Sequence changes in a nanobody designed against IcmJ (DotN)

The target is the IcmJ (DotN) protein from Acetobacteraceae: MHDLVAHFRAPKGSLTTQLLPADAQTACACCGLAGATLTVSATPLCLVCAPAYAADEEQIDQHAALIWLPQFDQGSLSRLLRAAWTALLVCPVGQPTHTHALTVLDDLSARRETALEKIGTYFPARLRRAVSTLAPHHILKRQSAASGLRILPVAAWREQHSDALSTLLSNRSRTP

The starting binder is a nanobody (VHH): EVQLVESGGGLVQAGGSLRLSCVASGINLGVFYNAWYRQPPGNERDWVATIFLDSTKYADSVKGRFTVSRDNAKNTLYLQMNSLEPEDTATYYCWDFAESIWGQGTLVTVSS

The two are predicted to dock like this:
Amino acid sequence: MHDLVAHFRAPKGSLTTQLLPADAQTACACCGLAGATLTVSATPLCLVCAPAYAADEEQIDQHAALIWLPQFDQGSLSRLLRAAWTALLVCPVGQPTHTHALTVLDDLSARRETALEKIGTYFPARLRRAVSTLAPHHILKRQSAASGLRILPVAAWREQHSDALSTLLSNRSRTP
Amino acid sequence: EVQLVESGGGLVQAGGSLRLSCVASGINLGVFYNAWYRQPPGNERDWVATIFLDSTKYADSVKGRFTVSRDNAKNTLYLQMNSLEPEDTATYYCWDFAESIWGQGTLVTVSS
């Protein structure tokens, strides 16, 4: 569910992040994979998907960036990201899978430049500020222009949550 | 559930061409990182080519002769191999990064 303009304009009654017990059986509502350990407004999410649902959090620009990637929905992006982060965790440096993971992450990160070109920023909080005061007749135009935007968690998010992500990724990959 | 199935291998004379196909089921190839590898007889698997979205990369040994492409409507990855040499003889595998899966392989034999 990633109409970011609609997300930023929704009533803000209770956008809260709560930790769930570590339960590898709970499915993430965004990517569909097991390992939801957070909620955002009662929506169960894994750590990889959580920044996309918490895009209005105060510190979001430190944890995530906007990228232009209309080819993927947010869940598919998160599945690719889980595969890449898993490869970095379990594959030795220099092995082909580790090298491929770095290539994927570099490519995804470079797509921030296209987001910058299309909407003037790759910072989620800056986009939030720009759209929060739009008159209703401008909202549809902005939603169309933003339709290819996705939230990409950055290395700082992965590093800040490294222990929890190691638990999530080590033995719960769909591929052995 | 998730499968990759290669086809199109066979015997070809040096200088000839083949097109390999890899059909995916259970995943959507159009949005994921995919590669071709090959395993020459008695050797380890070597990387051949990679495709991710609109970007392609090739091993030096095949650059200019091989082309990787994808048909999203058919959920199929291709490897066009031109100007084949006996050293290209190998079992060719397609690979998906996100699911970390391999196809069964298709044998290419290039005779001199």

The site centres on two target helices, one carrying L80, A83, A84 and A87, the other H100, T103, V104, D107 and R111. A loop bearing Q71 and F72 and the target's C-terminal tail lie nearby. At the start, binder F97 sits against both helices, Y33 and Y37 hydrogen-bond to target H100, and binder D54 forms a salt bridge with target R111.

Nothing here is measured: the structures are computed, and each change's effect is inferred from the predicted interface. Numbering is sequential along each chain and follows no antibody scheme. All changes are in the binder, and each mutant is built on and compared with the best design so far.

What does S100D do in CDR3? The modelled interface improves, and the change is kept. The serine has no stable partner, whereas the aspartate lies against target R174 and T175 and hydrogen-bonds to T175, including its backbone. Binder F97 also gains a backbone hydrogen bond to target R174, so the benefit probably comes from securing the tail.

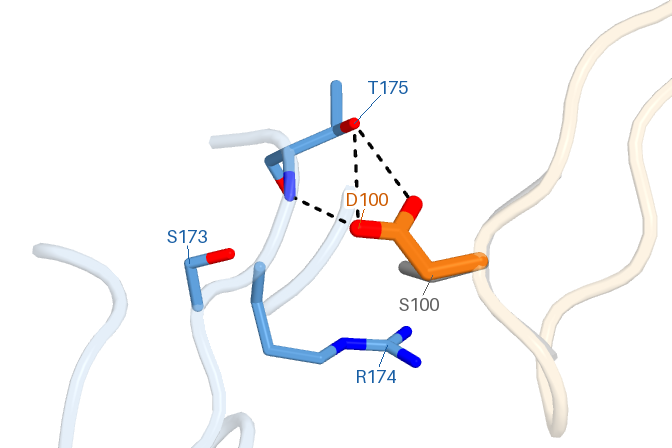
S100D beside target S173, R174 and T175, with the old side chain gray, the new one orange and the target's residues blue. These views use one predicted model apiece and draw its polar contacts as dashes; a bond that most other predictions lack is treated as absent in the text.

How does L29T+Y33L fare in CDR1? Predicted affinity is lower. Position 29 makes no lasting contact either way. Y33 hydrogen-bonds to target H100 and rests against T103 and V104, while leucine only grazes H100 and V104. Losing the ring and its hydroxyl is the likelier cause, though the two changes are not separated.

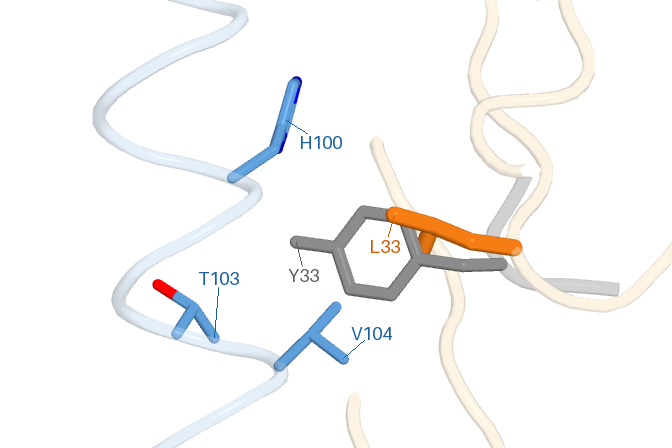
Y33L with target H100, T103 and V104.

What follows from T50V+D100T? The modelled interface deteriorates sharply. Position 50 in CDR2 only brushes target H100, before and after. Threonine at binder position 100 gives up the aspartate's contacts with target R174 and T175, and binder F97 loses R174 too, which points to release of the tail.

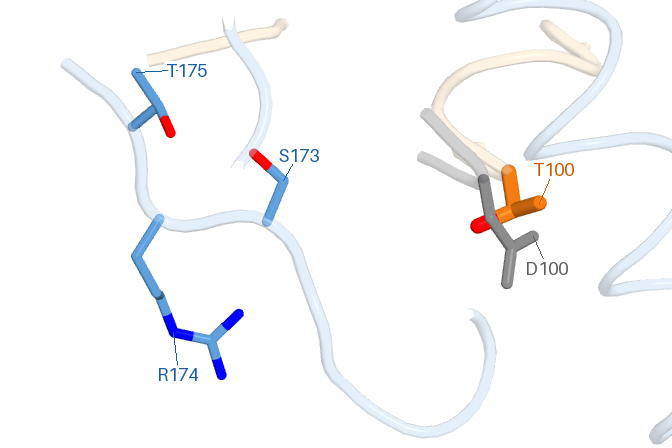
D100T with target S173, R174 and T175.

What happens with F52T in CDR2? It is predicted to impair binding severely. The phenylalanine spans target F72, L80 and D107, while the short threonine holds none of them. Binder D54 also ends up near target D107, where the two negative charges may repel.

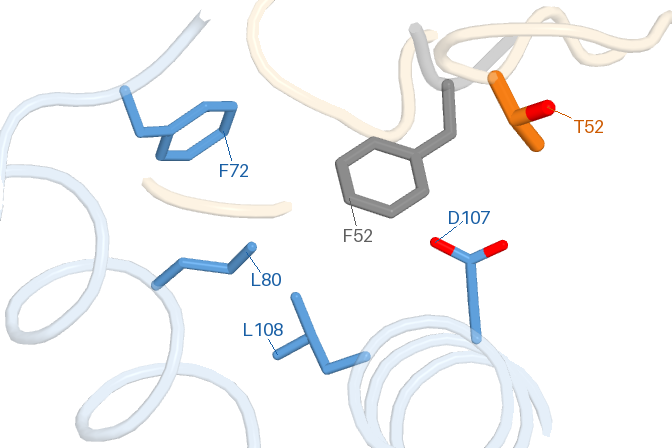
F52T with target F72, L80, D107 and L108.

How does the interface respond to Y33G? It deteriorates in the model. Glycine has no side chain to bond with target H100 or cover T103 and V104, and binder Y37 loses its hydrogen bond to H100 as well. Binder F32 picks up target R79, L80 and A83, apparently without making up the loss.

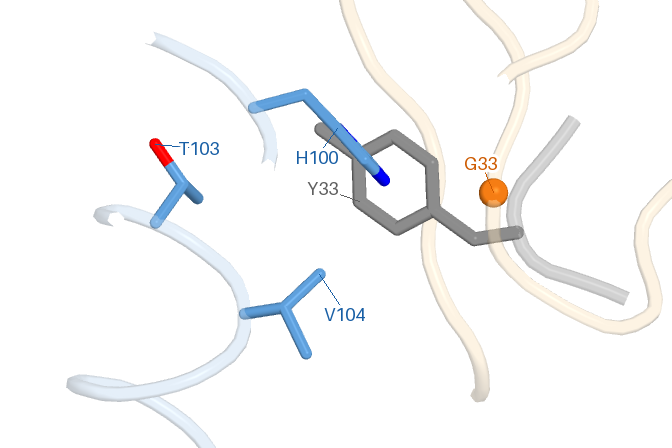
Y33G with target H100, T103 and V104.

What is the effect of L29Y+F97D? Predicted affinity is far lower, and the binder can no longer be placed reliably. L29 has no regular partner, but F97 in CDR3 fills a largely nonpolar pocket that includes target L80, A83, A84, A87, A101 and V104. Burying a charge there would be costly, making F97D the main suspect.

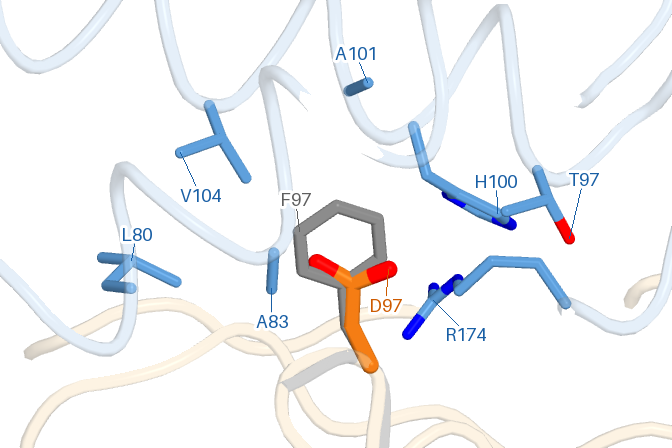
F97D laid onto the earlier design's pose, with target residues including L80, A83, H100 and V104.

Where does T50K lead? The modelled interface deteriorates greatly. A glancing contact with target H100 becomes a glancing contact with T103. Binder Y33 loses target T103 and binder F97 loses target T97, while binder A98 gains target L80. The long, charged lysine may disturb its neighbours, but these small shifts do not explain so large a drop.

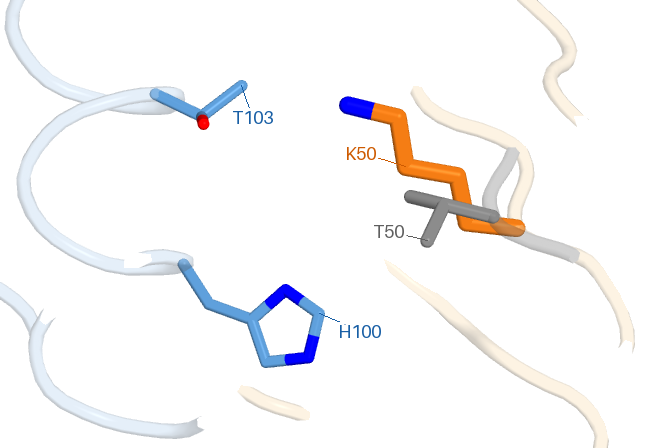
T50K with target H100 and T103.

What does the added hydroxyl of F97Y do? It is predicted to impair binding severely, leaving no dependable binding arrangement. This single change shows how selective the position is. The pocket around target L80, A83, A84 and V104 probably offers neither room nor a hydrogen-bond partner for the hydroxyl.

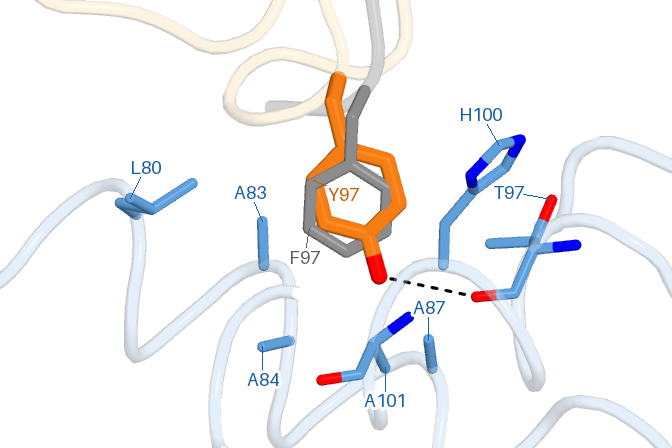
F97Y with target residues including L80, A83, A84 and A87.

How does V31I+S55K compare? Predicted affinity is higher, and both changes join S100D in the best design so far. In CDR1, isoleucine keeps valine's contact with target F72. In CDR2, lysine replaces an unengaged serine and forms a salt bridge with target D107. That charge pair is the more visible gain, although the extra nonpolar bulk of I31 may contribute.

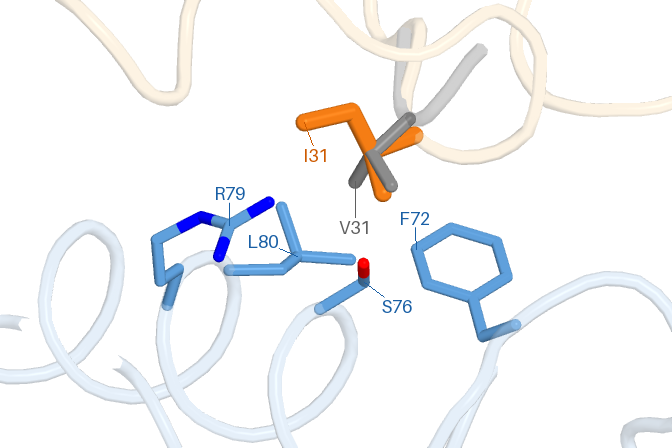
V31I with target F72, S76, R79 and L80.

What comes of F52L+K57R in CDR2? The modelled interface deteriorates. Leucine retains the contact with target D107 but loses L80, and binder F97 loses target T97. Position 57 just skims target T103 as either lysine or arginine. The shorter reach of leucine is a plausible cause, in keeping with F52T.

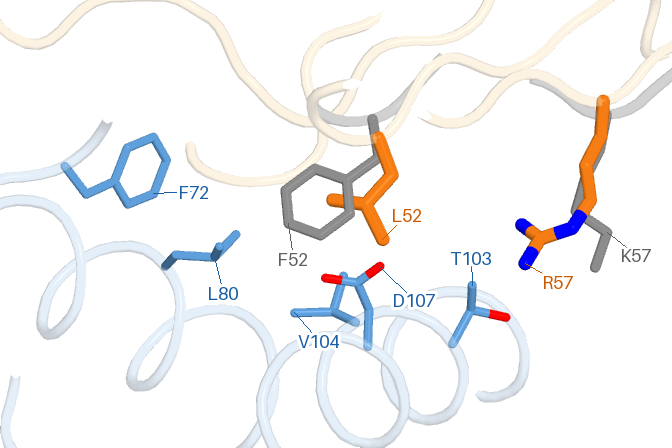
F52L+K57R with target F72, L80, T103, V104 and D107.

How does the mutant K55Y+W95T behave? Its predicted affinity is much lower, and its position on the target is uncertain. Tyrosine lacks the charge that pairs K55 with target D107, and threonine lacks the broad ring that W95 in CDR3 lays against target T97 and H100. Either loss could be responsible.

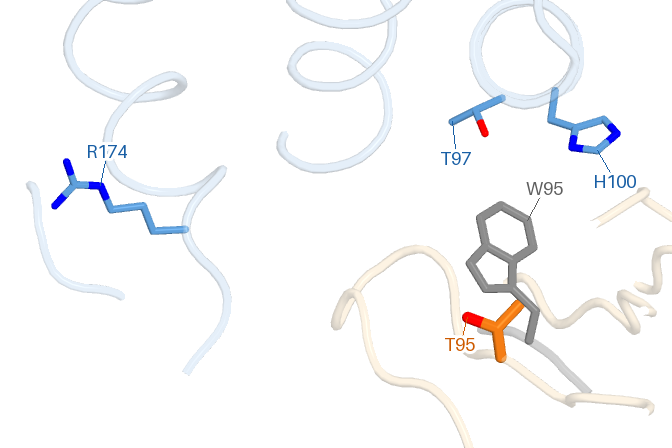
W95T with target T97, H100 and R174.

What about W95L+A98F, both in CDR3? The pair is predicted to impair binding greatly, and no trustworthy complex emerges. Leucine offers less surface than tryptophan to target T97 and H100. A98 sits at the fringe of target L80, A83 and R174, where phenylalanine may be too bulky, but the two effects cannot be told apart.

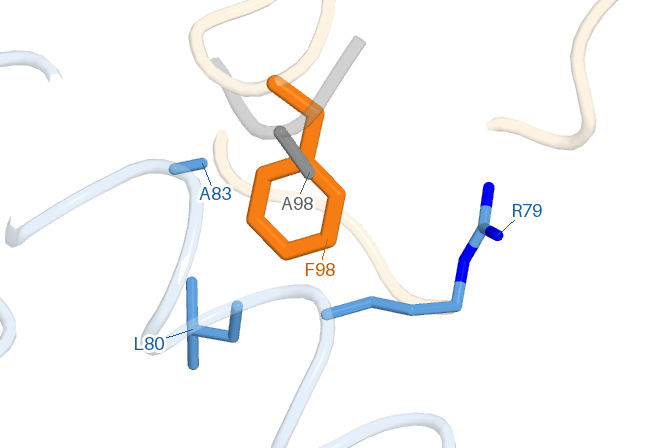
A98F with target R79, L80 and A83.

What does L53P+F97Y bring? The modelled interface deteriorates drastically, with no reliable placement of the binder. Proline replaces a CDR2 leucine that touches target Q71 and F72, and it may constrain the loop. Since F97Y alone already has a similar outcome, this mutant says little about position 53.

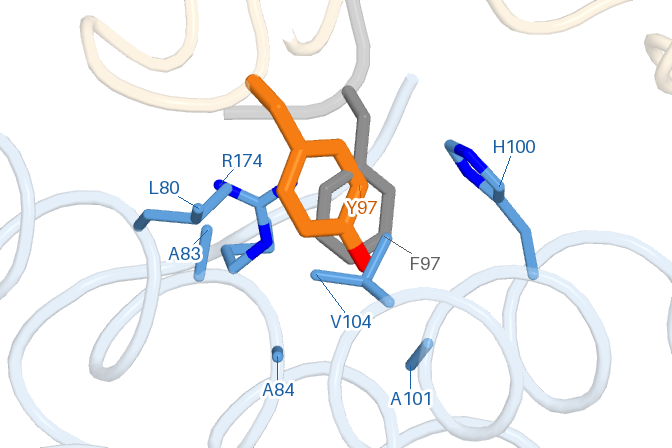
F97Y with target residues including L80, H100, V104 and R174.

How does F52V+F97L turn out? Predicted affinity is far lower, and the model cannot settle the binder on the target. Both original rings touch target L80, with F52 extending to D107 and F97 filling the pocket between the helices. The replacements are still nonpolar, which suggests that size and shape matter at one or both positions.

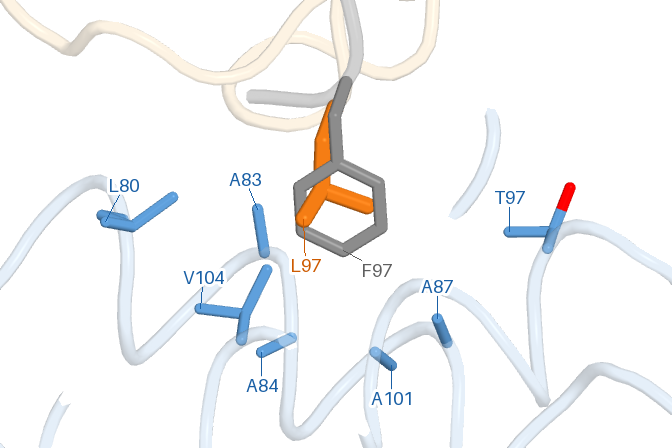
F97L with target residues including L80, A83, A87 and V104.

What is the result of K57R+A98V? The pair is predicted to improve binding, and both changes are carried forward. Where lysine only skims target T103, arginine rests against it and adds a salt bridge to D107. Valine turns alanine's marginal contacts into close ones with target L80 and A83, plus a backbone hydrogen bond to R174. Binder F52 and L53 also gain target L108 and L69, respectively. Neither change can take sole credit, and R57 forms no such bridge alongside F52L, so its role seems to depend on its surroundings.

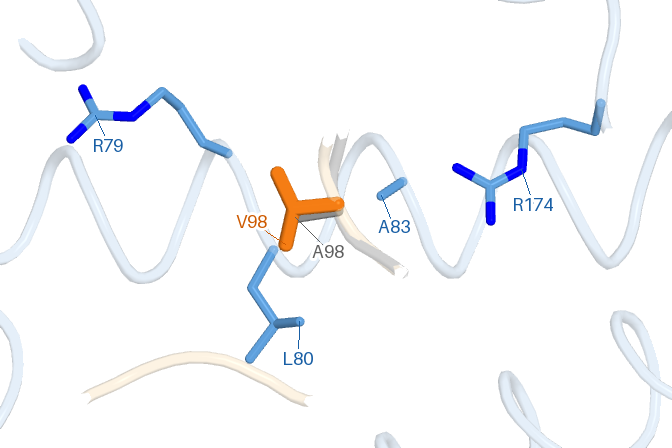
A98V with target R79, L80, A83 and R174.

What happens with W95N+D100H? The modelled interface deteriorates steeply. Asparagine loses the tryptophan's contacts with target T97 and H100. The binder's new histidine hydrogen-bonds to target R172 but gives up R174 and T175. The salt bridge from binder D54 to target R111 also disappears, so the disturbance seems to spread beyond CDR3.

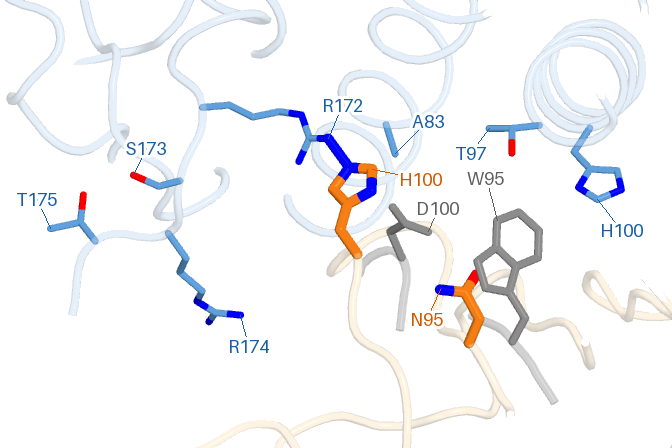
W95N+D100H with target residues including T97, H100, R172, R174 and T175.

How does Y33S fare? Predicted affinity is much lower. Serine still hydrogen-bonds to target H100 but no longer reaches V104, and framework residues Y37 and W47 of the binder lose their hold on H100. A hydroxyl without the ring appears insufficient, although the contacts do not explain why the drop is larger than with glycine, tried on an earlier design.

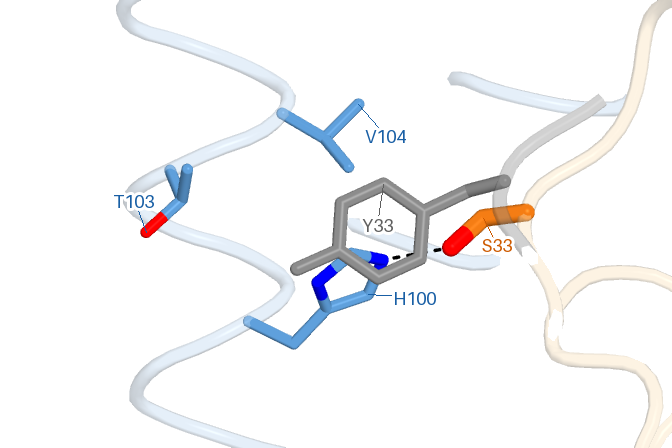
Y33S with target H100, T103 and V104.

The best design overall carries V31I+S55K+K57R+A98V+S100D. Its interface is modelled with confidence, and its predicted affinity is far higher than that of the starting design.

Its sequence is: EVQLVESGGGLVQAGGSLRLSCVASGINLGIFYNAWYRQPPGNERDWVATIFLDKTRYADSVKGRFTVSRDNAKNTLYLQMNSLEPEDTATYYCWDFVEDIWGQGTLVTVSS

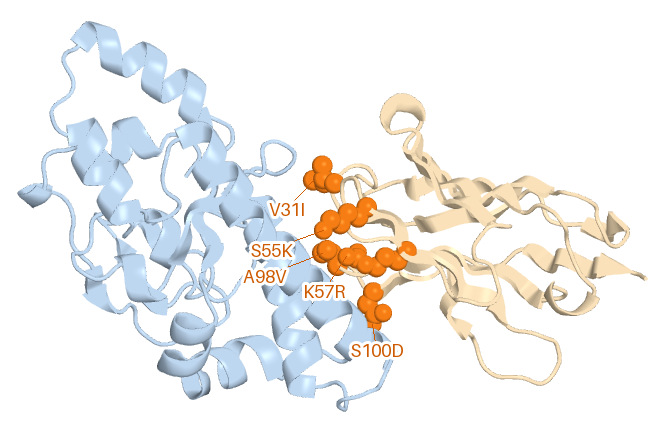
The whole final complex, with the target pale blue, the binder pale orange and the side chains that differ from the start as orange spheres.

The predictions favor a binder with an aromatic core. Phenylalanine at 97 fills the nonpolar pocket between the target's helices, and phenylalanine at 52 reaches target L80, D107 and L108. Tyrosine at 33 and tryptophan at 95 surround target H100, supported by binder Y37 and W47. Aliphatic side chains extend this core, with binder I31 and L53 against target Q71 and F72, and the compact V98 against target L80 and A83.

Around the core, the predictions favor well-matched polar groups: positive side chains at binder 55 and 57 facing target D107, aspartate at 54 facing target R111, and aspartate at 100 holding the target's tail at R174 and T175. Of the retained changes, only S100D is tested alone. The predictions argue against smaller side chains at 33 and 52, even one added hydroxyl at 97, and lysine at 50. On the less direct evidence of paired changes, they also argue against replacing binder W95 or D100.